# Side-chain replacements in an antibody Fv modeled against a T9SS sorting-domain protein

The surface covered by this antibody Fv lay across strands and loops of a T9SS type A sorting domain-containing protein from a Saprospiraceae bacterium, and mixed hydrophobic side chains with polar and basic ones. All structures and binding outcomes were computed, not measured.

Target sequence: MPLSVEKNLIINGKLIIYPNPASNEIYIKNYFGPISVFDQLSRNCLKTEGNSVDLSELPNGLYLVKTSVGIGKIILNR

Starting design: VH: QVQLKESGPGLVAPSQSLSITCTVSGFSLTDYAINWVRQPPEKGLEWLGMINFFGNTYYNSALKSRLSITKDNSKSQVFLKMNSLQTDDTARYYCAMGDDTDGFEYWGQGTLVTVSA VL: NIMMTQSPSSLAVSAGEKVTMSCKSSQSLLQKGYINENVAWYQQKPGQSPKLLIYWVSNRASGVPDRFTGSGSGTDFTLTINSVQTEDLAVYYCHQSKGLPTFGGGTKLEIK

Predicted starting complex, target first:
Amino acid sequence: MPLSVEKNLIINGKLIIYPNPASNEIYIKNYFGPISVFDQLSRNCLKTEGNSVDLSELPNGLYLVKTSVGIGKIILNR
Amino acid sequence: QVQLKESGPGLVAPSQSLSITCTVSGFSLTDYAINWVRQPPEKGLEWLGMINFFGNTYYNSALKSRLSITKDNSKSQVFLKMNSLQTDDTARYYCAMGDDTDGFEYWGQGTLVTVSA
Amino acid sequence: NIMMTQSPSSLAVSAGEKVTMSCKSSQSLLQKGYINENVAWYQQKPGQSPKLLIYWVSNRASGVPDRFTGSGSGTDFTLTINSVQTEDLAVYYCHQSKGLPTFGGGTKLEIK
Repeated sequence: MPLSVEKNLIINGKLIIYPNPASNEIYIKNYFGPISVFDQLSRNCLKTEGNSVDLSELPNGLYLVKTSVGIGKIILNR
Repeated sequence: QVQLKESGPGLVAPSQSLSITCTVSGFSLTDYAINWVRQPPEKGLEWLGMINFFGNTYYNSALKSRLSITKDNSKSQVFLKMNSLQTDDTARYYCAMGDDTDGFEYWGQGTLVTVSA
Repeated sequence: NIMMTQSPSSLAVSAGEKVTMSCKSSQSLLQKGYINENVAWYQQKPGQSPKLLIYWVSNRASGVPDRFTGSGSGTDFTLTINSVQTEDLAVYYCHQSKGLPTFGGGTKLEIK
């Protein structure tokens, strides 16, 4: 399936995501590619491509960040 | 390959508790939420609750006082407990999981629970 | 809770005909900060588990034929089957996950 081909190939590794806690934006060190962010209700709330994600529209809380090379957990606290 | 399978008691007496186990494979419970859905015979689907990848639980507000969802990530198992069963709790109970689409892409076959005196 | 109301509760059509069924939510499913509205449609054939057909209102799940299309926004959502096949005999459920998930009551499709 076009948009979901890489979803079934998530490779569990350590992502370096900063800042964490985050306030507005996060960056993923040594990475460029698809990024999806999931909230506590397991909703896919953001999907983008690059090395950063703008979180300014999301409420504070815990989020799961999924990429093609790994998964990270972040705290959004403004 | 993603798979989910429910295992439950079959027949339960009224006022007793129900325990159902969802055994999953092909993914980690630290990465995906598991949802519980039931369907009474010849009726529609009713969402019961979920346990997310952080271990936090959310429940159908009408049933919350009777439900408990827990999991064991290392055993790839999710547990549904429902107290104070009555005959209208007779249903097929499913566990289900969404990939990244927010819809439930993967379902178990369901396990029938009959509540009868 | 967000309620989902489906209509009609049942319908019967001949193979090759176009079918449209409706799902209405009790409040808007638009959500700030989210690109897509969290509406899904499921097909449940007799004796089977539900199968995801449509997610995010209009995206077809893997392996779902082109005759299935989803549309809508806000509170009004539609599933359309452009040329019904005999294997489409099923109950169809809509589902929202903007809040705690809820399903519509279902639309039973029969083939004459």

Binder residues are labeled VH or VL and numbered sequentially along each chain; other residues belong to the target. Each variant was compared with its parent sequence, the best design at that point.

In the starting model, CDR-H2 lay against strand residues Phe38, Leu62, Tyr63 and Leu64. It also joined CDR-H3 and the VL loops around the target loop running from Asp39 to Asn44.

## Glutamine in place of VH Asn56

The VH Gln56 variant was predicted to bind about as tightly as the parent sequence, which was retained. The longer CDR-H2 amide kept the hydrogen bond to Gln40 and added packing against it. Losses elsewhere, including the VH Tyr58 hydrogen bond to Gln40, may have offset this.

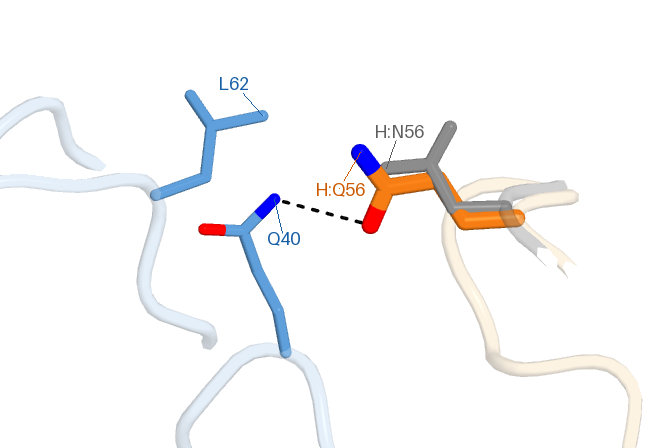
Glutamine in place of VH Asn56 near Gln40 and Leu62, with the old side chain gray, the new one orange and target residues blue. Throughout, dashed lines are the polar contacts of just the one model drawn; the text follows the consensus of the predictions, so the two can differ.

## Tryptophan in place of VH Thr101, glutamate in place of VL Gly99

The predicted outcome for VH Trp101 with VL Glu99 was a loss, and both were discarded. The CDR-H3 tryptophan reached Lys47, where threonine had made no steady contact, while VL position 99 still only grazed Arg43. Meanwhile, CDR-H2 lost hydrogen bonds to Gln40 and the VH Phe54 contact with Leu64, perhaps a greater cost.

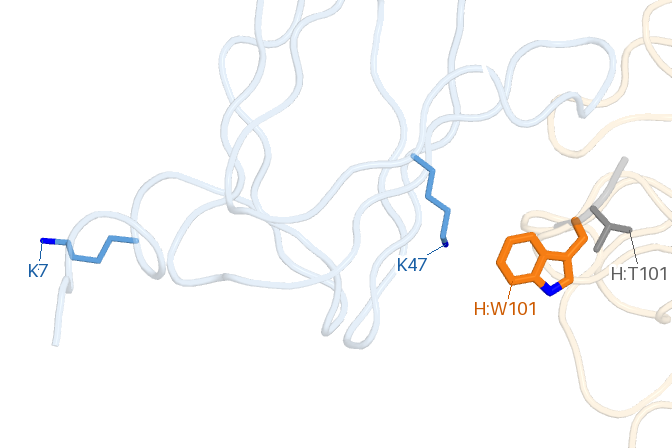
Tryptophan in place of VH Thr101, with Lys7 and Lys47.

## Serine in place of VH Asp31

The VH Ser31 variant was expected to bind more tightly and became the parent sequence. This CDR-H1 position kept its backbone hydrogen bond to Lys66 but stopped touching Ile71. No new contact explained the gain, although removing a charge beside hydrophobic Ile71 may have helped.

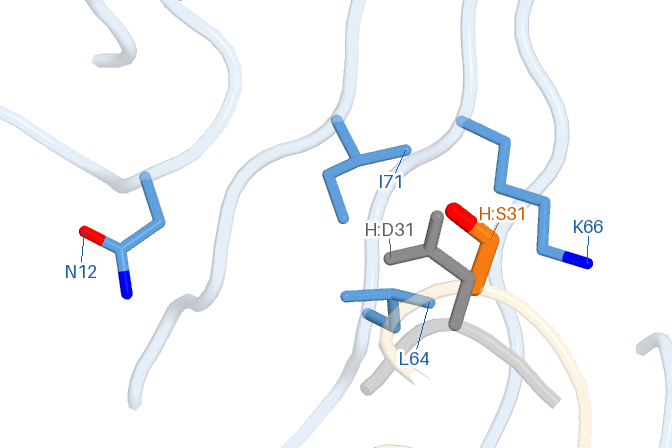
Serine in place of VH Asp31, with Asn12, Leu64, Lys66 and Ile71.

## Asparagine in place of VH Tyr32, glutamine in place of VH Asn56

For predicted binding, VH Asn32 with VH Gln56 was beneficial, and both were carried forward. The asparagine hydrogen-bonded to Lys66, which tyrosine had scarcely reached, and the glutamine turned a marginal Gln40 contact into a hydrogen bond with packing. Glutamine alone had been neutral, but in a different parent sequence, so the credit remained undivided.

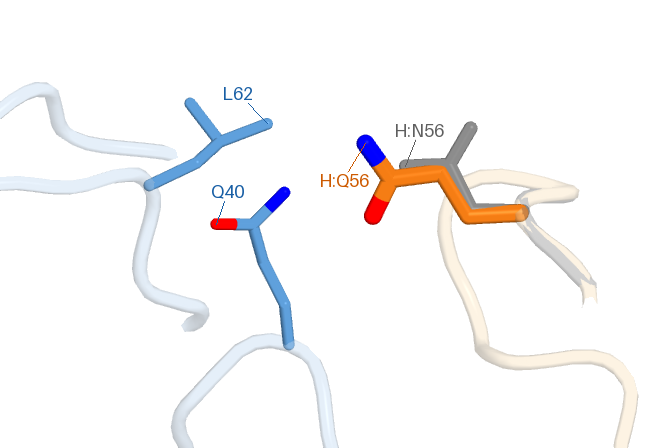
Glutamine in place of VH Asn56, with Gln40 and Leu62.

## Histidine in place of VL Ser97

The VL His97 variant was predicted to bind more tightly and was adopted. Serine in CDR-L3 had only brushed Arg43, whereas histidine rested against it and hydrogen-bonded to the Leu41 backbone. A larger, polar ring apparently suited this part of the loop.

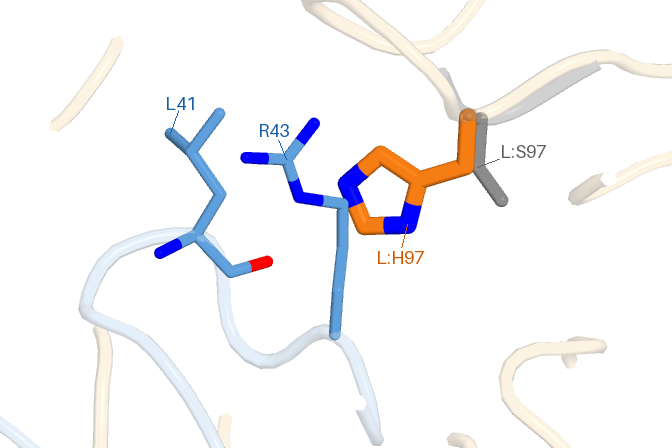
Histidine in place of VL Ser97, with Leu41 and Arg43.

## Glycine in place of VH Asp102, serine in place of VL His97

The computed outcome for VH Gly102 with VL Ser97 was a large loss, so the parent sequence stood. The CDR-H3 aspartate had lain against Arg43 and Asn44 and hydrogen-bonded to the Asn44 backbone; glycine held no steady contact. Serine also surrendered the histidine's contacts, probably leaving the loop poorly held by both chains.

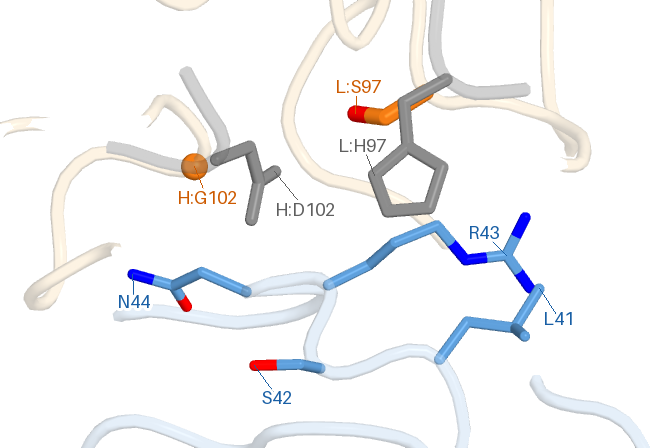
Glycine in place of VH Asp102 and serine in place of VL His97, with Leu41, Ser42, Arg43 and Asn44.

## Phenylalanine in place of VH Asn32, arginine in place of VL Ile35

The variant with VH Phe32 and VL Arg35 was expected to bind more tightly and became the parent sequence. Phenylalanine exchanged the Lys66 hydrogen bond for hydrophobic contact with Leu9. The CDR-L1 arginine only skimmed Lys47, as isoleucine had Cys45. Framework residue VH Val2 also met Leu9, and VH Asp100 gained salt bridges to Lys7 and Lys47. This wider footprint plausibly explained the gain, though neither replacement was tested alone.

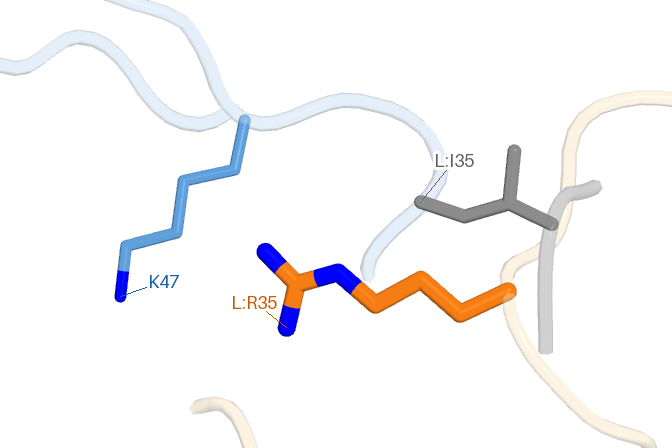
Arginine in place of VL Ile35 near Lys47, with the old binder superimposed on the new pose.

## Asparagine in place of VH Gln56, tyrosine in place of VH Asp102

For modeled binding, VH Asn56 with VH Tyr102 was strongly detrimental, and neither was kept. The shorter amide hardly reached Gln40. Tyrosine preserved the Asn44 contacts but lost Arg43, and VH Asp100 let go of Phe38 and the Asn44 backbone. A bulky, neutral ring may have fitted poorly beside Arg43, although its effect was not isolated.

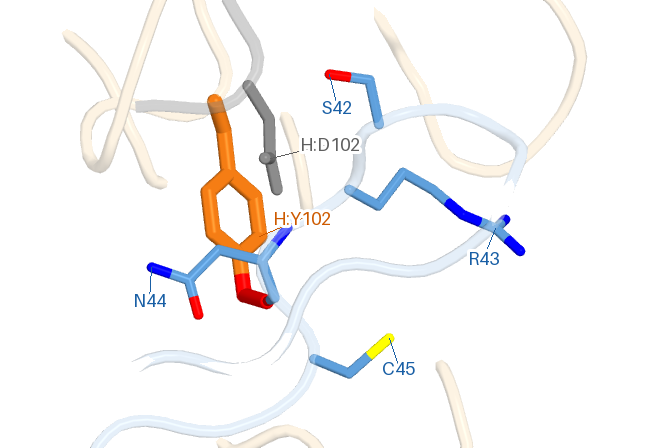
Tyrosine in place of VH Asp102, with Ser42, Arg43, Asn44 and Cys45.

## Leucine in place of VL Tyr34

The VL Leu34 variant was predicted to bind about as tightly as the parent sequence and was not adopted. Leucine kept the tyrosine's contact with Cys45 but not with Arg43, suggesting that this CDR-L1 ring was dispensable.

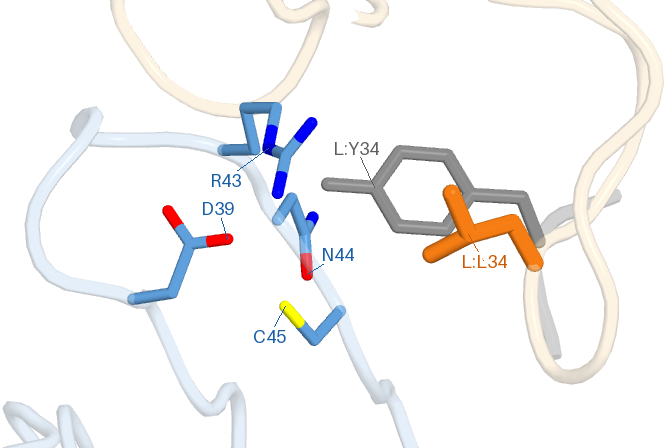
Leucine in place of VL Tyr34, with Asp39, Arg43, Asn44 and Cys45.

## Tryptophan in place of VL Tyr34, aspartate in place of VL Asn38

The predicted outcome for VL Trp34 with VL Asp38 was no appreciable change, and the parent sequence remained. Tryptophan lost Arg43 and Cys45 and found no steady partner, while VL position 38 stayed at the fringe of Arg43. A new hydrogen bond from VL Arg35 to the Asn44 backbone may have compensated.

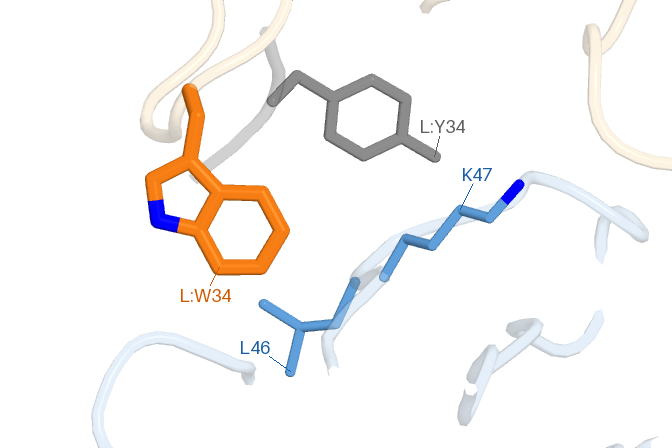
Tryptophan in place of VL Tyr34 near Leu46 and Lys47, with the old binder superimposed on the new pose.

## Valine in place of VH Phe53

The VH Val53 variant was expected to bind far more weakly and was rejected. The CDR-H2 phenylalanine had spanned Phe38, Ser42 and Leu64, whereas valine reached only Leu64. Contacts with Lys7, Gln40 and Leu41 also lapsed elsewhere, suggesting that the ring both filled a largely hydrophobic patch and steadied the interface.

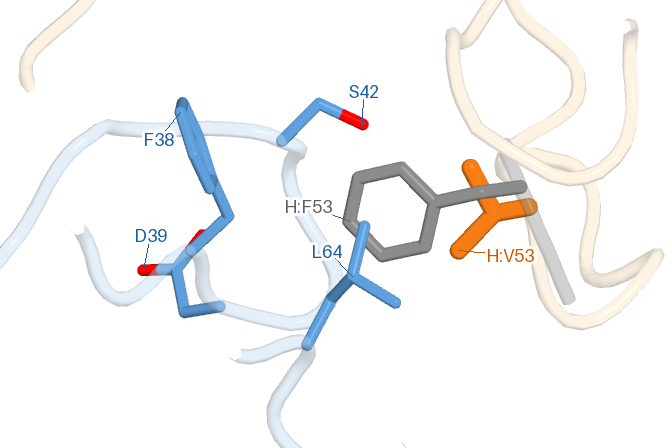
Valine in place of VH Phe53, with Phe38, Asp39, Ser42 and Leu64.

## Phenylalanine in place of VL Tyr34, serine in place of VL His97

For predicted binding, VL Phe34 with VL Ser97 was neutral, and neither was retained. Phenylalanine kept Cys45 and exchanged Arg43 for Asn44, while serine gave up the histidine's hold on Leu41 and Arg43. The contacts did not explain this tolerance; the histidine's earlier benefit may have depended on its surroundings.

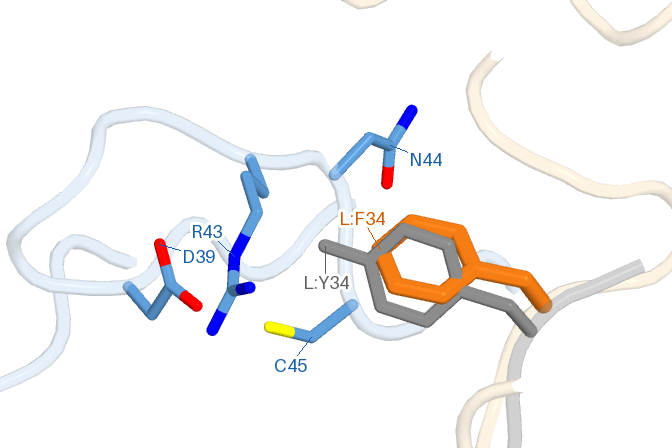
Phenylalanine in place of VL Tyr34, with Asp39, Arg43, Asn44 and Cys45.

## Tryptophan in place of VH Ser31, glutamate in place of VH Asp99

The variant with VH Trp31 and VH Glu99 was predicted to bind about as tightly as the parent sequence, which was kept. Tryptophan preserved the backbone hydrogen bond and lay against Lys66, Gly70 and Ile71. Glutamate lost the CDR-H3 aspartate's Lys7 salt bridge and Leu9 contact, and other contacts with both residues disappeared. These changes may have canceled.

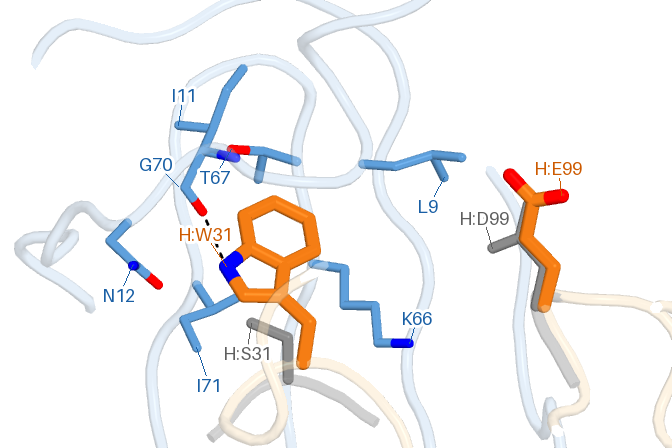
Tryptophan in place of VH Ser31 and glutamate in place of VH Asp99, with target residues including Leu9, Lys66, Gly70 and Ile71.

## Leucine in place of VH Phe27, glycine in place of VH Asn52

The computed outcome for VH Leu27 with VH Gly52 was a large loss, and both were dropped. VH position 27 touched the target only marginally with either residue. Glycine lost the asparagine's hydrogen bond to the Gln40 backbone, and VH Gln56 switched to that backbone, abandoning its former contacts. Disruption of CDR-H2 was a plausible but unisolated cause.

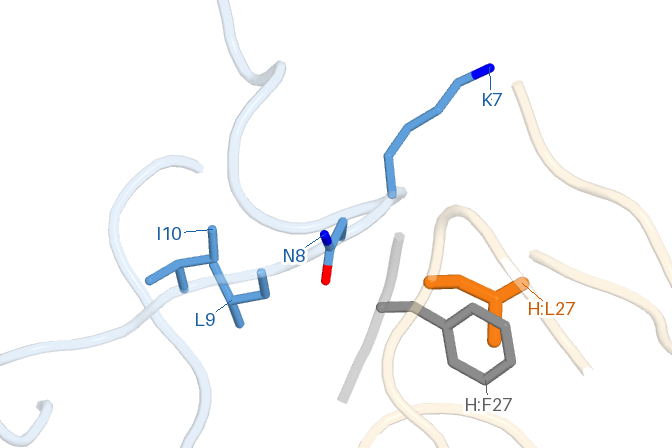
Leucine in place of VH Phe27, with Lys7, Asn8, Leu9 and Ile10.

## Histidine in place of VH Tyr58

The VH His58 variant was expected to bind about as tightly, leaving the parent sequence in place. The smaller CDR-H2 ring kept Leu41 but lost Gln40, suggesting that this Gln40 contact contributed little.

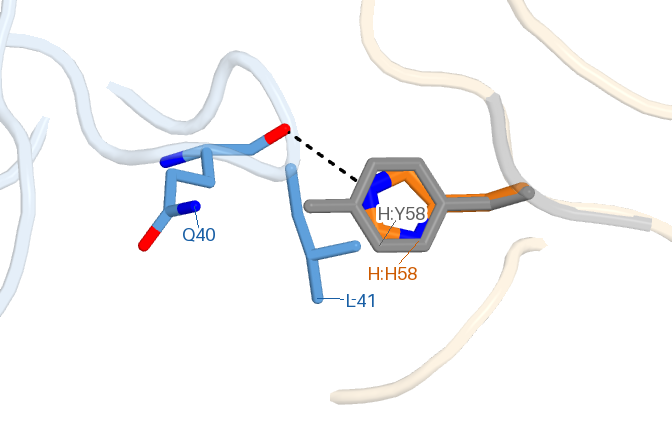
Histidine in place of VH Tyr58, with Gln40 and Leu41.

## Tyrosine in place of VH Phe54, glutamate in place of VL Gln31

For modeled binding, VH Tyr54 with VL Glu31 was detrimental, and neither was adopted. Tyrosine kept Leu62, Tyr63 and Lys73 and hydrogen-bonded to the Tyr63 backbone, but lost Leu64. Glutamate turned a faint Arg43 contact into a salt bridge. The new polar bonds may not have repaid the lost packing and the cost of shedding water.

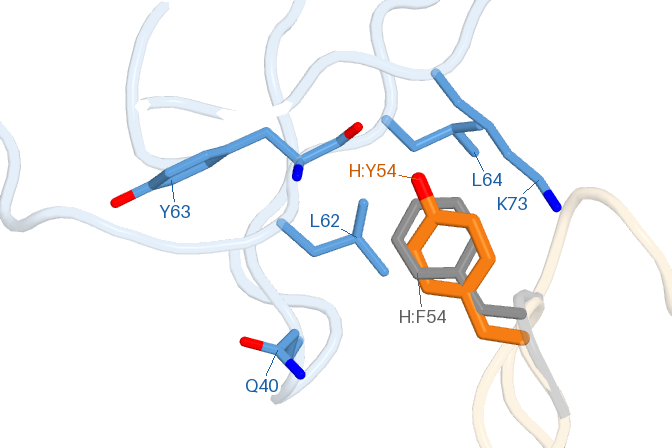
Tyrosine in place of VH Phe54, with Gln40, Leu62, Tyr63, Leu64 and Lys73.

## Threonine in place of VH Asp100

The VH Thr100 variant was predicted to bind less tightly and was discarded. Aspartate had bridged Lys7 and Lys47, touched Phe38 and made a backbone hydrogen bond to Asn44. Threonine only grazed Phe38 and Asn44, consistent with a need for negative charge between the lysines.

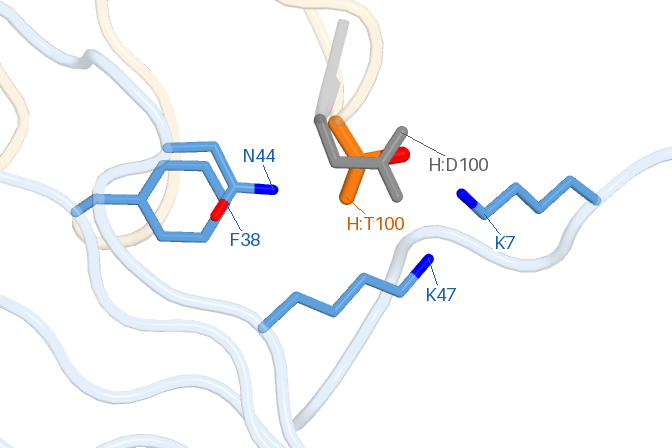
Threonine in place of VH Asp100, with Lys7, Phe38, Asn44 and Lys47.

## The final design and the target's preferences

The best design carried VH Ser31, Phe32 and Gln56 with VL Arg35 and His97. It was predicted to bind far more tightly than the starting design, with a confidently modeled interface.

Final design: VH: QVQLKESGPGLVAPSQSLSITCTVSGFSLTSFAINWVRQPPEKGLEWLGMINFFGQTYYNSALKSRLSITKDNSKSQVFLKMNSLQTDDTARYYCAMGDDTDGFEYWGQGTLVTVSA VL: NIMMTQSPSSLAVSAGEKVTMSCKSSQSLLQKGYRNENVAWYQQKPGQSPKLLIYWVSNRASGVPDRFTGSGSGTDFTLTINSVQTEDLAVYYCHQHKGLPTFGGGTKLEIK

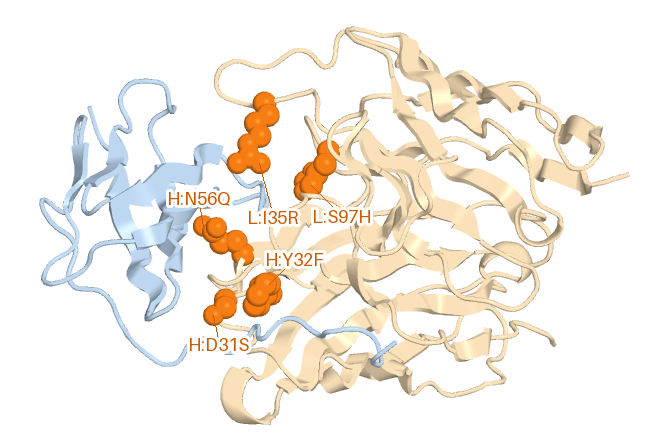
The final complex, with the target pale blue, the binder pale orange and side chains differing from the start as orange spheres.

The predictions favored a large aromatic residue at VH position 53, covering Phe38 and Leu64, and aspartate at VH position 100, between Lys7 and Lys47. Less directly, paired replacements supported VH Phe54 on the Leu62–Leu64 strand, VH Phe32 against Leu9, the amides VH Asn52 and Gln56 at Gln40, and VH Asp102 beside Arg43 and Asn44. Serine was preferred over aspartate at VH position 31, and VL His97 helped at Leu41 and Arg43, although not evidently in every background.

VL position 34 and VH position 58 tolerated the replacements tried. The predictions argued against shrinking VH Phe53, removing the CDR-H3 charges at VH positions 100 and 102, stripping hydrogen-bond partners from the Gln40–Asn44 loop, or adding contacts at the expense of CDR-H2 packing.